Designing a minibinder against a Bacteroidota Crp/Fnr family regulator

This site on a Crp/Fnr family transcriptional regulator from Bacteroidota poses a problem of mixed chemistry. Its strands and helices present aliphatic and aromatic side chains alongside amides, charged groups and exposed backbone. A binder has to fit the nonpolar surface while paying for any water it strips from polar groups.

The target sequence, which may be one domain of the protein: MKNFFIQSGQHIFLEDMPVTGLYVVQKGIVKEFYLDKEGKQIIKHTAKSGEIFGHRDYSATKHIFSAIAFEDSQICCFNKNILYEVCLHNAELSNNLMNFFLDELNKSDERHKLFSYDLQ

The starting binder, 69 residues long: MKKEIVKKLEKKMDKKDRKKLRKLVKKGNKKALEIVEEYLENQKYASPKTLLLVLELAVVVNKFEKKKQ

Co-folded model of the target and the binder:
Amino acid sequence: MKNFFIQSGQHIFLEDMPVTGLYVVQKGIVKEFYLDKEGKQIIKHTAKSGEIFGHRDYSATKHIFSAIAFEDSQICCFNKNILYEVCLHNAELSNNLMNFFLDELNKSDERHKLFSYDLQ
Amino acid sequence: MKKEIVKKLEKKMDKKDRKKLRKLVKKGNKKALEIVEEYLENQKYASPKTLLLVLELAVVVNKFEKKKQ
């Protein structure tokens, strides 16, 4: 587990770099984006203090998105290889991590349903 | 870990989540708990489930890294 400081405007990771971990914003704001054909940033996710990022790329070998600090930020990184080893021997953690990923996916689906109908 | 922080977090949690929080705080070593304490003091937007996951990751990963030494 590593903590590090990132200055506003600097990247935590870049498109096509190896996926090395899962990230938490301890303090600050991070945006995840990709570049379109014209080089314009398309923002896909904003992670604020307390939130996790890098999870969209976690199953890939290379990052699909870049991550940039929107303000001076303190970041924690959990190494992917260590997480793999820990999950092999900790079924409870593995299940909780899986449910986190599923919950993130389901938030989009539930938000879509809410906009279509009132949530009852 | 400061009792005040634990109490503040528990207000956002149901009975199941509060029990899990206290269990993780009890299991964590001083170094892991110090790192997580700073995170918990600074967070604003994390859900109770996210807070518990980050705490669990910190506790379990720290234990694993210590064993490898």

The binder meets the target through helix 3, helix 4 and the loop between them. Each variant is made from the best design so far and compared with it. All structures and effects on binding here come from computation rather than measurement, so they may be mistaken.

Variant 1. L51F leaves predicted binding about the same. This position is on binder helix 4, but neither leucine nor phenylalanine keeps up a contact with the target, so the larger ring appears to have nothing to work on. The starting design is retained.

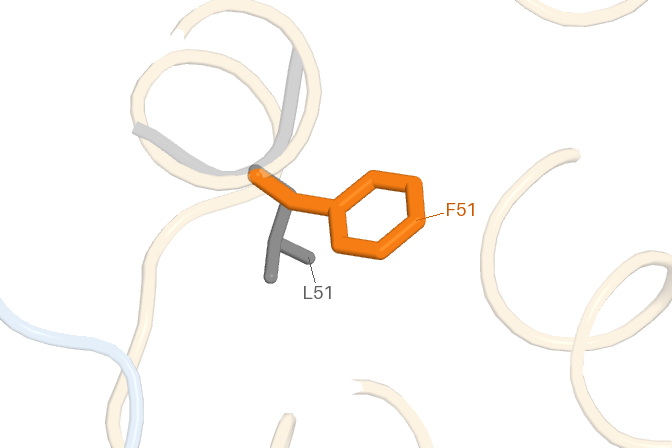
L51F is shown with the old side chain in gray and the new one in orange; target residues, blue in the close-ups, are too distant to be drawn here. Throughout, dashed lines are the polar contacts of just the one model drawn; the text goes by what most predictions agree on, which may be fewer bonds.

Variant 2. F64G is disfavored by the calculation. Near the end of binder helix 4, F64 lies against I82, E85 and V86 on a target helix, and glycine loses all of these contacts. The likely cost is uncovered nonpolar surface, although glycine's flexibility may also weaken the binder's helix.

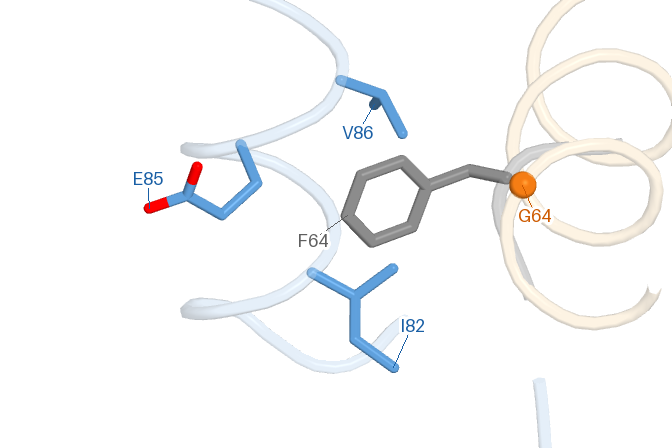
F64G beside target I82, E85 and V86.

Variant 3. With E56F/E65K, the design is expected to be a weaker binder. On helix 4, binder E56 touches target L93 and hydrogen bonds to N96, but sits near the like charge of target E92. Phenylalanine rests against target N90, E92 and L93, removing both the repulsion and the hydrogen bond. Farther along the helix, K65 still touches target I82 but loses the glutamate's hydrogen bond to the backbone of target M1. The lost polar contacts may outweigh the added packing, though either change could be responsible.

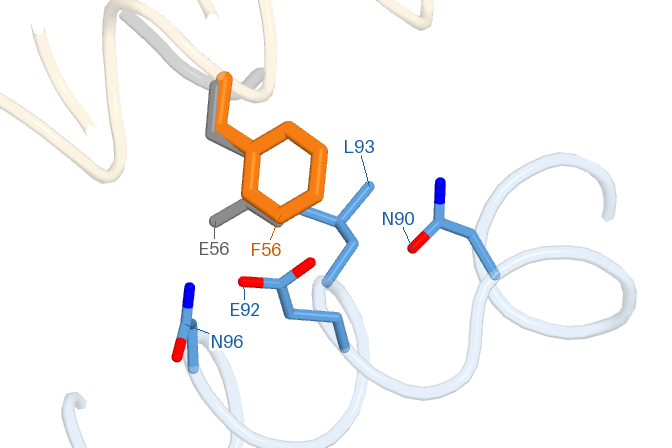
E56F with target N90, E92, L93 and N96.

Variant 4. I35L has an essentially neutral predicted effect and is not kept. On binder helix 3, leucine preserves the contact with target M1, and a backbone hydrogen bond to target Q26 appears. That bond brings no clear benefit, and the two equally sized aliphatic side chains seem interchangeable here.

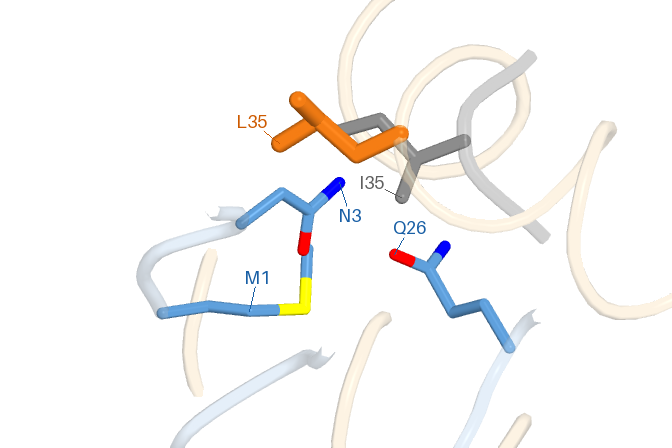
I35L near target M1, N3 and Q26.

Variant 5. L53S/L57D makes the design far less likely to bind, by the model. These leucines sit in the middle of binder helix 4, with L53 against target N96, L97 and F100, and L57 against target F78 and L93. The variant cannot be placed reliably on the target, so its contacts are unknown. Serine would cover less of this largely hydrophobic patch, and aspartate would be costly to bury in it. Both are plausible causes.

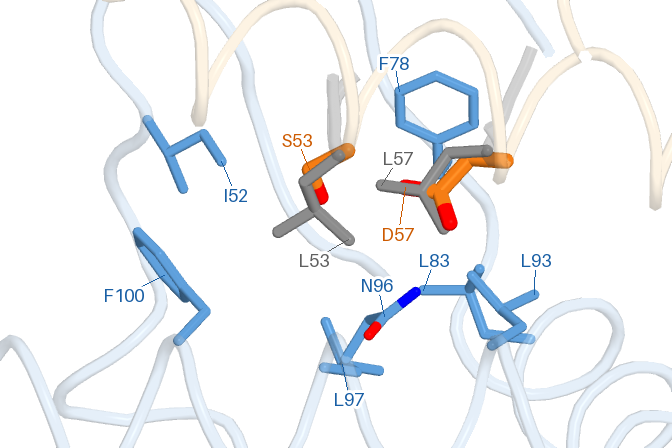
L53S/L57D overlaid on the earlier design's pose, with target I52, F78, L83, L93, N96, L97 and F100.

Variant 6. Y45G makes little difference to the calculation and is left behind. In the binder's loop, Y45 lies against target K48 and E51, and its backbone hydrogen bonds to the backbone of target S49. Glycine holds none of these contacts steadily. Perhaps interactions with this polar surface are worth little more than the interactions with water that replace them.

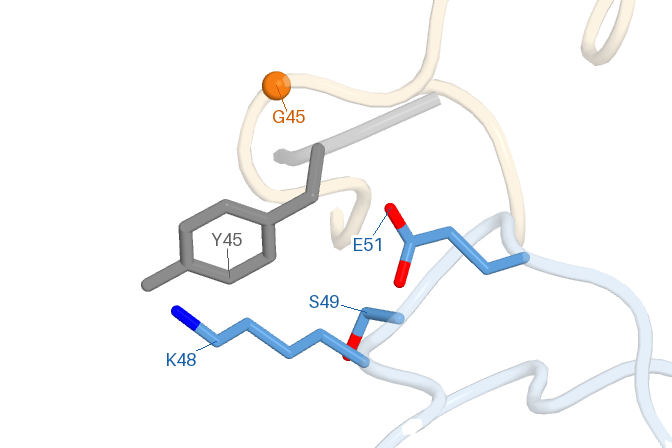
Y45G alongside target K48, S49 and E51.

Variant 7. V60H is neither favored nor disfavored by the model, so valine stays. From binder helix 4, valine touches target V86 and L93, whereas histidine keeps only V86. Tolerance of a larger, more polar residue suggests that this position lies toward the rim of the hydrophobic patch.

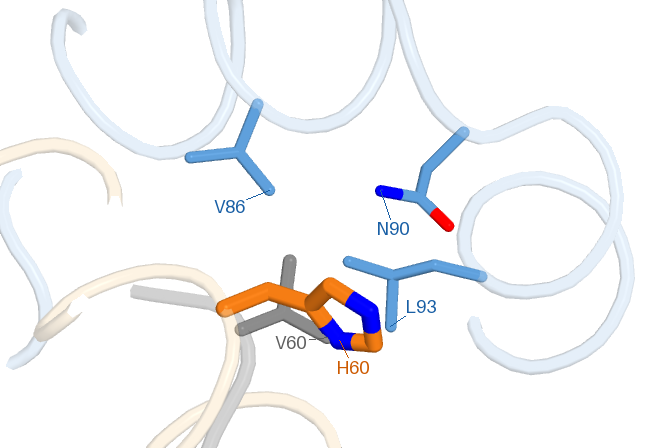
V60H with target V86, N90 and L93.

Variant 8. K44E leaves the design about as likely to bind, by the model, and is not adopted. Lysine and glutamate both merely graze target S49 from the binder's loop. Since reversing the charge has so little effect, this side chain probably has no important electrostatic partner.

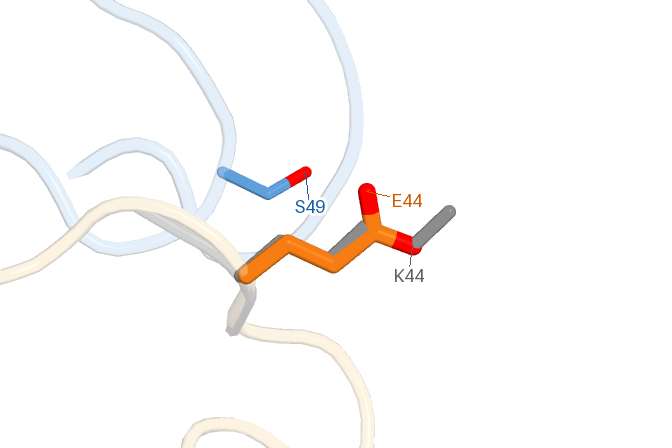
K44E next to target S49.

Variant 9. For L53N/E65A, the predicted effect is strongly negative. No dependable bound arrangement emerges, so only the old contacts can guide an explanation. Asparagine puts a polar amide where binder L53 met target L97 and F100, while alanine cannot make the side-chain hydrogen bond from binder E65 to the backbone of target M1. Together with variant 5, this suggests that position 53 needs a hydrophobic residue, although neither variant tests it alone.

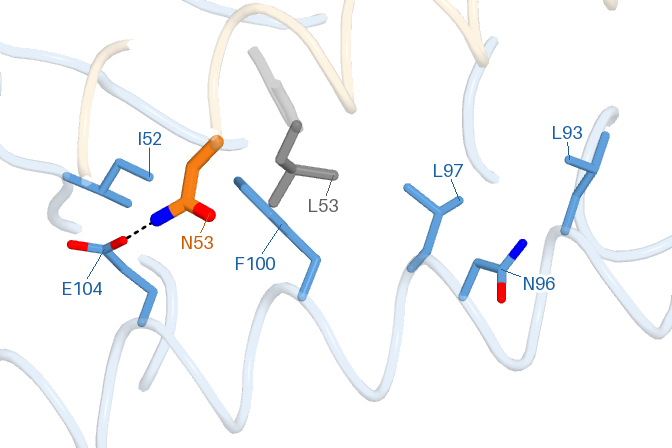
L53N among target I52, L93, N96, L97, F100 and E104.

Variant 10. The modelled interface deteriorates with E56M/E65M. Binder M56 lies against target E92 and L93, and binder M65 against target I82, but the hydrogen bonds to target N96 and the M1 backbone are gone. The same bonds disappear in variant 3, which suggests that simply filling the space does not replace what this pair of glutamates provides.

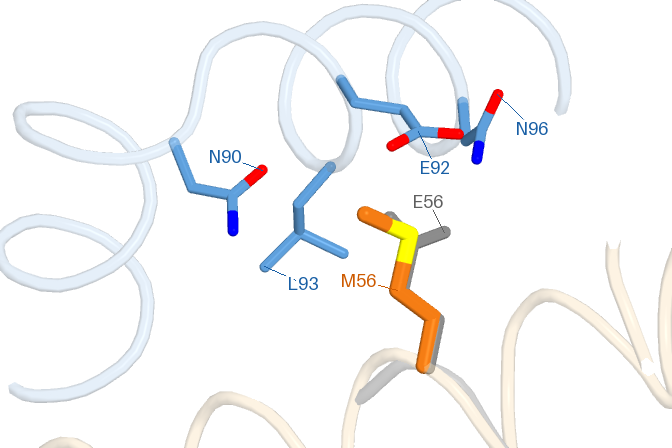
E56M beside target N90, E92, L93 and N96.

Variant 11. K44Q brings no appreciable change in predicted binding, and lysine remains. Glutamine only brushes target S49, as lysine does. Positive, negative and neutral side chains have now all fared alike at this loop position.

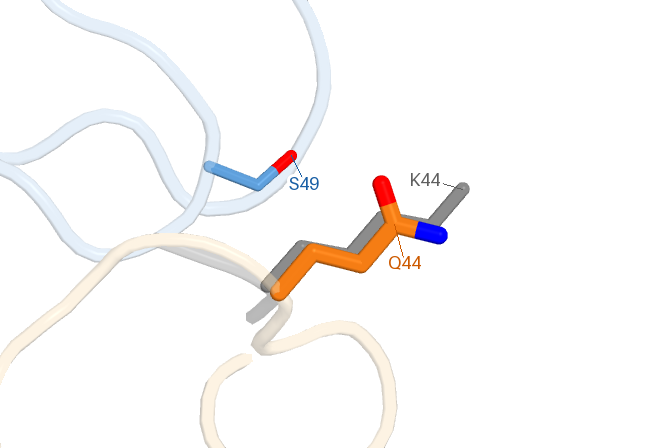
K44Q with target S49.

Variant 12. E56K/F64Y is expected to bind about as well as the starting design, which remains the best design so far. Binder K56 forms a salt bridge with target E92 and still touches L93, but gives up the hydrogen bond to target N96. Binder Y64 preserves the ring's contacts with target I82, E85 and V86, and binder L57 gains a contact with target L97. Gains and losses may cancel. The N96 bond seems dispensable in this setting, which casts some suspicion on the loss of E65 in variants 3 and 10.

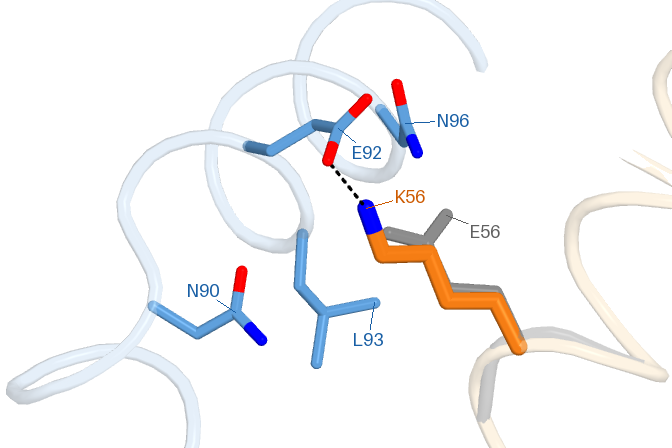
E56K near target N90, E92, L93 and N96.

Variant 13. E56D/L57E is heavily disfavored by the calculation. The model finds no trustworthy placement for this binder. Aspartate keeps the negative charge at position 56 with a shorter reach, and glutamate brings a charge to where binder L57 met target F78 and L93. Both variants with an acid at 57 fare very poorly, consistent with a penalty for burying a carboxylate, but each also carries a second change.

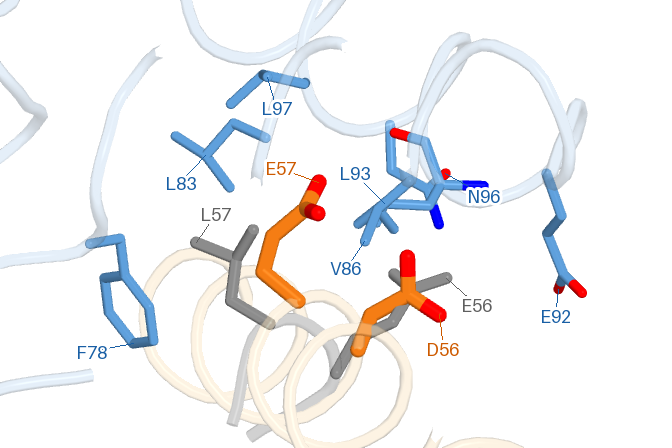
E56D/L57E superimposed on the earlier design's pose, with target F78, L83, V86, E92, L93, N96 and L97.

Variant 14. The modelled interface improves with I35F/N42A, and this becomes the best design so far. Both changes are on binder helix 3. Isoleucine at 35 reached only target M1, whereas phenylalanine spreads across target M1, N3, Q26 and C76. Binder position 42 remains marginal, skimming target Q26 and S49 and now also K27. Elsewhere, binder E56 gains a hydrogen bond to the backbone of target L93, and binder A58 loses its packing against target M1. The ring's broader coverage is an appealing explanation, but alanine also favors helices, and the two effects are not separated. Both changes are carried forward.

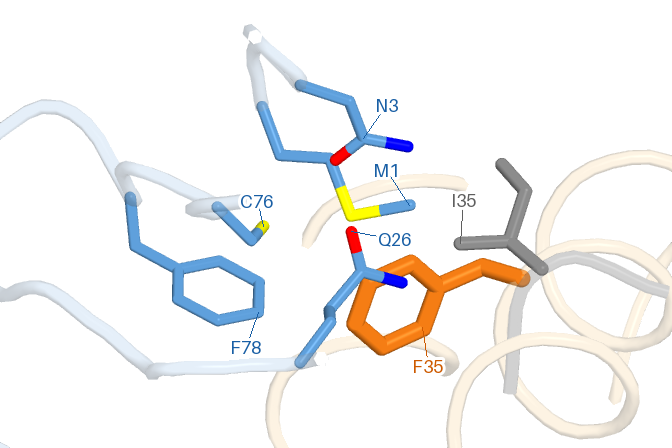
I35F with target M1, N3, Q26, C76 and F78.

Variant 15. Adding A58I makes the design less likely to bind, by the model. On binder helix 4, alanine scarcely reaches target M1 and F78, and isoleucine makes firm contact with both. However, binder F35 trades target M1 for V24, and binder Y39 loses both its contact with V24 and its hydrogen bond to the backbone of target G50. New contacts from binder K31 to target M1 and from binder E38 to target Q26 do not make up the difference. The extra bulk appears to displace neighbors that already fit.

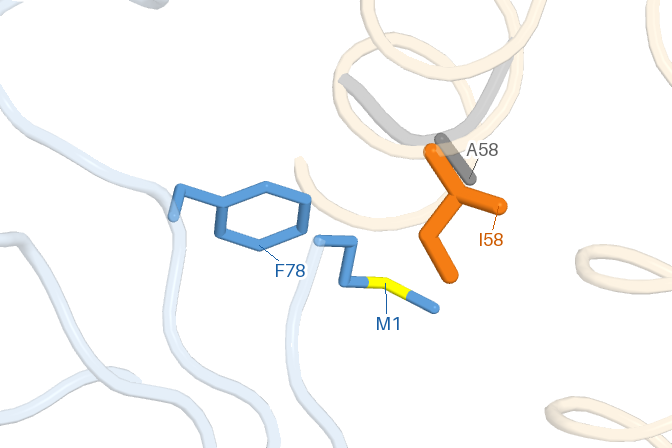
A58I beside target M1 and F78.

Variant 16. A58L/N62F has a negative predicted effect. Binder L58 also presses against target M1 and F78. One helical turn away, binder N62 lightly touched M1, and phenylalanine finds no lasting partner. The backbone hydrogen bonds from binder K44 and Y45 to target S49 disappear, as does the salt bridge from binder K49 to target D103. As in variant 15, a larger residue at 58 may alter how the binder sits, though N62F could contribute.

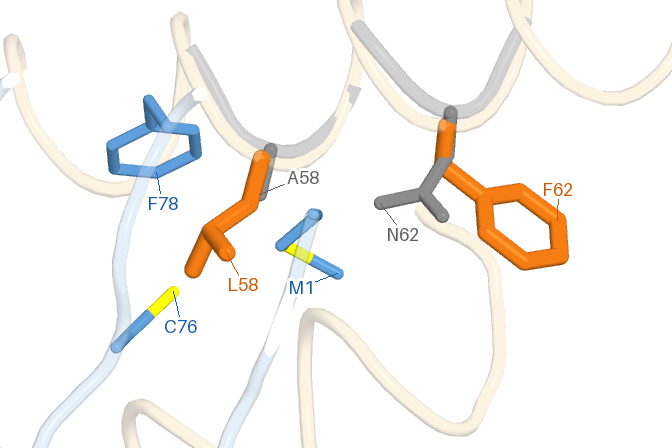
A58L/N62F near target M1, C76 and F78.

Variant 17. Y39T is expected to give a weaker binder. From helix 3, tyrosine lies against target V24 and G50 and hydrogen bonds to the G50 backbone, whereas threonine touches only target Q26. Binder F35 and E38 gain hydrogen bonds to that glutamine, and binder A42 settles against target K27, but the binder's loop loses its backbone bonds and packing with target S49. Threonine also has a hydroxyl, so what it lacks is probably the reach and broad surface of the ring.

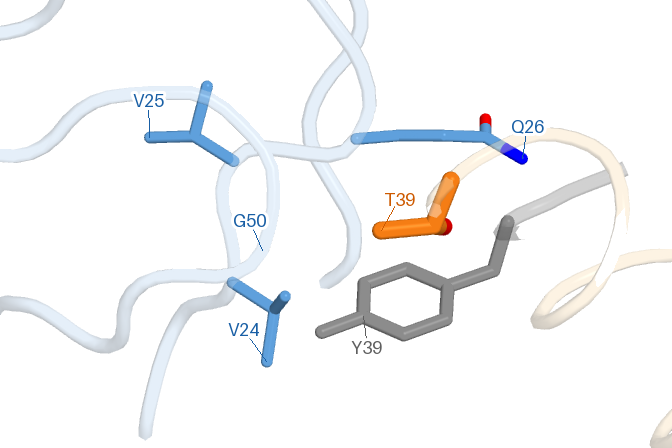
Y39T with target V24, V25, Q26 and G50.

Variant 18. With A46M/E65L, the modelled interface deteriorates sharply. In the binder's loop, methionine touches target G50 just as alanine did. Binder L65 loses the hydrogen bond to the backbone of target M1 and only grazes M1 and I82. Binder Y39 also loses its bond to target G50, and binder K44 and Y45 lose theirs to target S49. Methionine may crowd the loop while leucine releases the end of helix 4, but their shares of the loss are unknown.

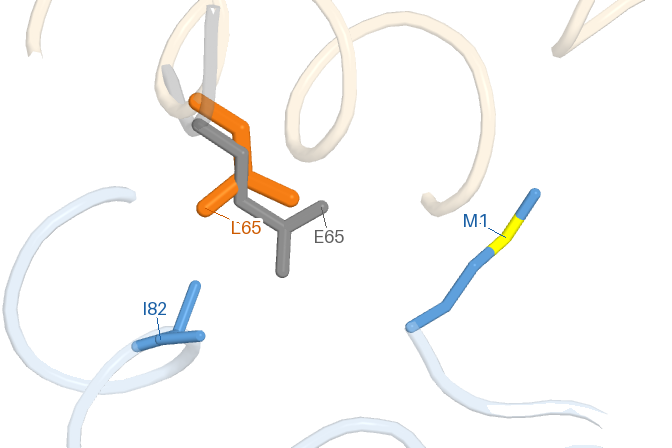
E65L alongside target M1 and I82.

Variant 19. L53F is favored by the calculation and is kept. Phenylalanine meets the same target residues as leucine does in the best design so far: I52, N96, L97 and F100. Nearby, binder E56 gains packing against target N96 and loses its bond to the L93 backbone, while binder L57 and V60 lose contact with target L93 and V86, respectively. These contacts alone do not explain the gain. The larger ring may fill the patch more completely, which would also fit the poor results of the variants with small polar residues here.

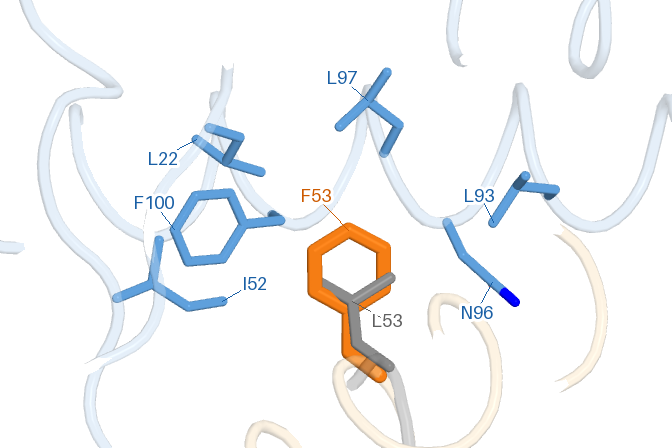
L53F among target L22, I52, L93, N96, L97 and F100.

The best design overall carries I35F/N42A/L53F and is predicted to be far more likely to bind than the starting design.

Its sequence: MKKEIVKKLEKKMDKKDRKKLRKLVKKGNKKALEFVEEYLEAQKYASPKTLLFVLELAVVVNKFEKKKQ

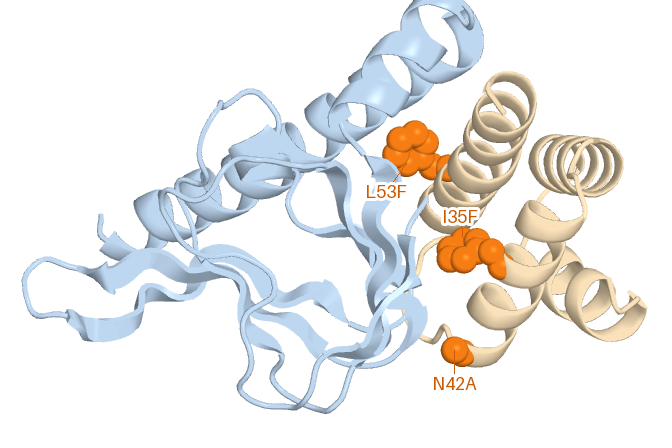
The whole final complex, with the target in pale blue, the binder in pale orange and the side chains changed by I35F/N42A/L53F as orange spheres.

For this target, the predictions favor a continuous hydrophobic face on binder helix 4. F53 covers target I52, L97 and F100, binder L57 meets target F78, and an aromatic ring at binder position 64 covers target I82, E85 and V86. Binder V54 and V61 extend that face but are untested. On helix 3, the model prefers phenylalanine at 35 together with alanine at 42, and a tyrosine at 39 that can reach the backbone of target G50.

Around that face, glutamate at binder position 65 looks worth keeping for its bond to the backbone of target M1. Every variant replacing it is disfavored, though always alongside another change. Position 56 accepts glutamate, or lysine when paired with Y64, and binder positions 44, 45, 51 and 60 tolerate the changes tried. The predictions argue against glycine at 64, a short side chain at 39 and added bulk at 58. On the evidence of paired changes, they also argue against small polar residues at 53 and acids at 57.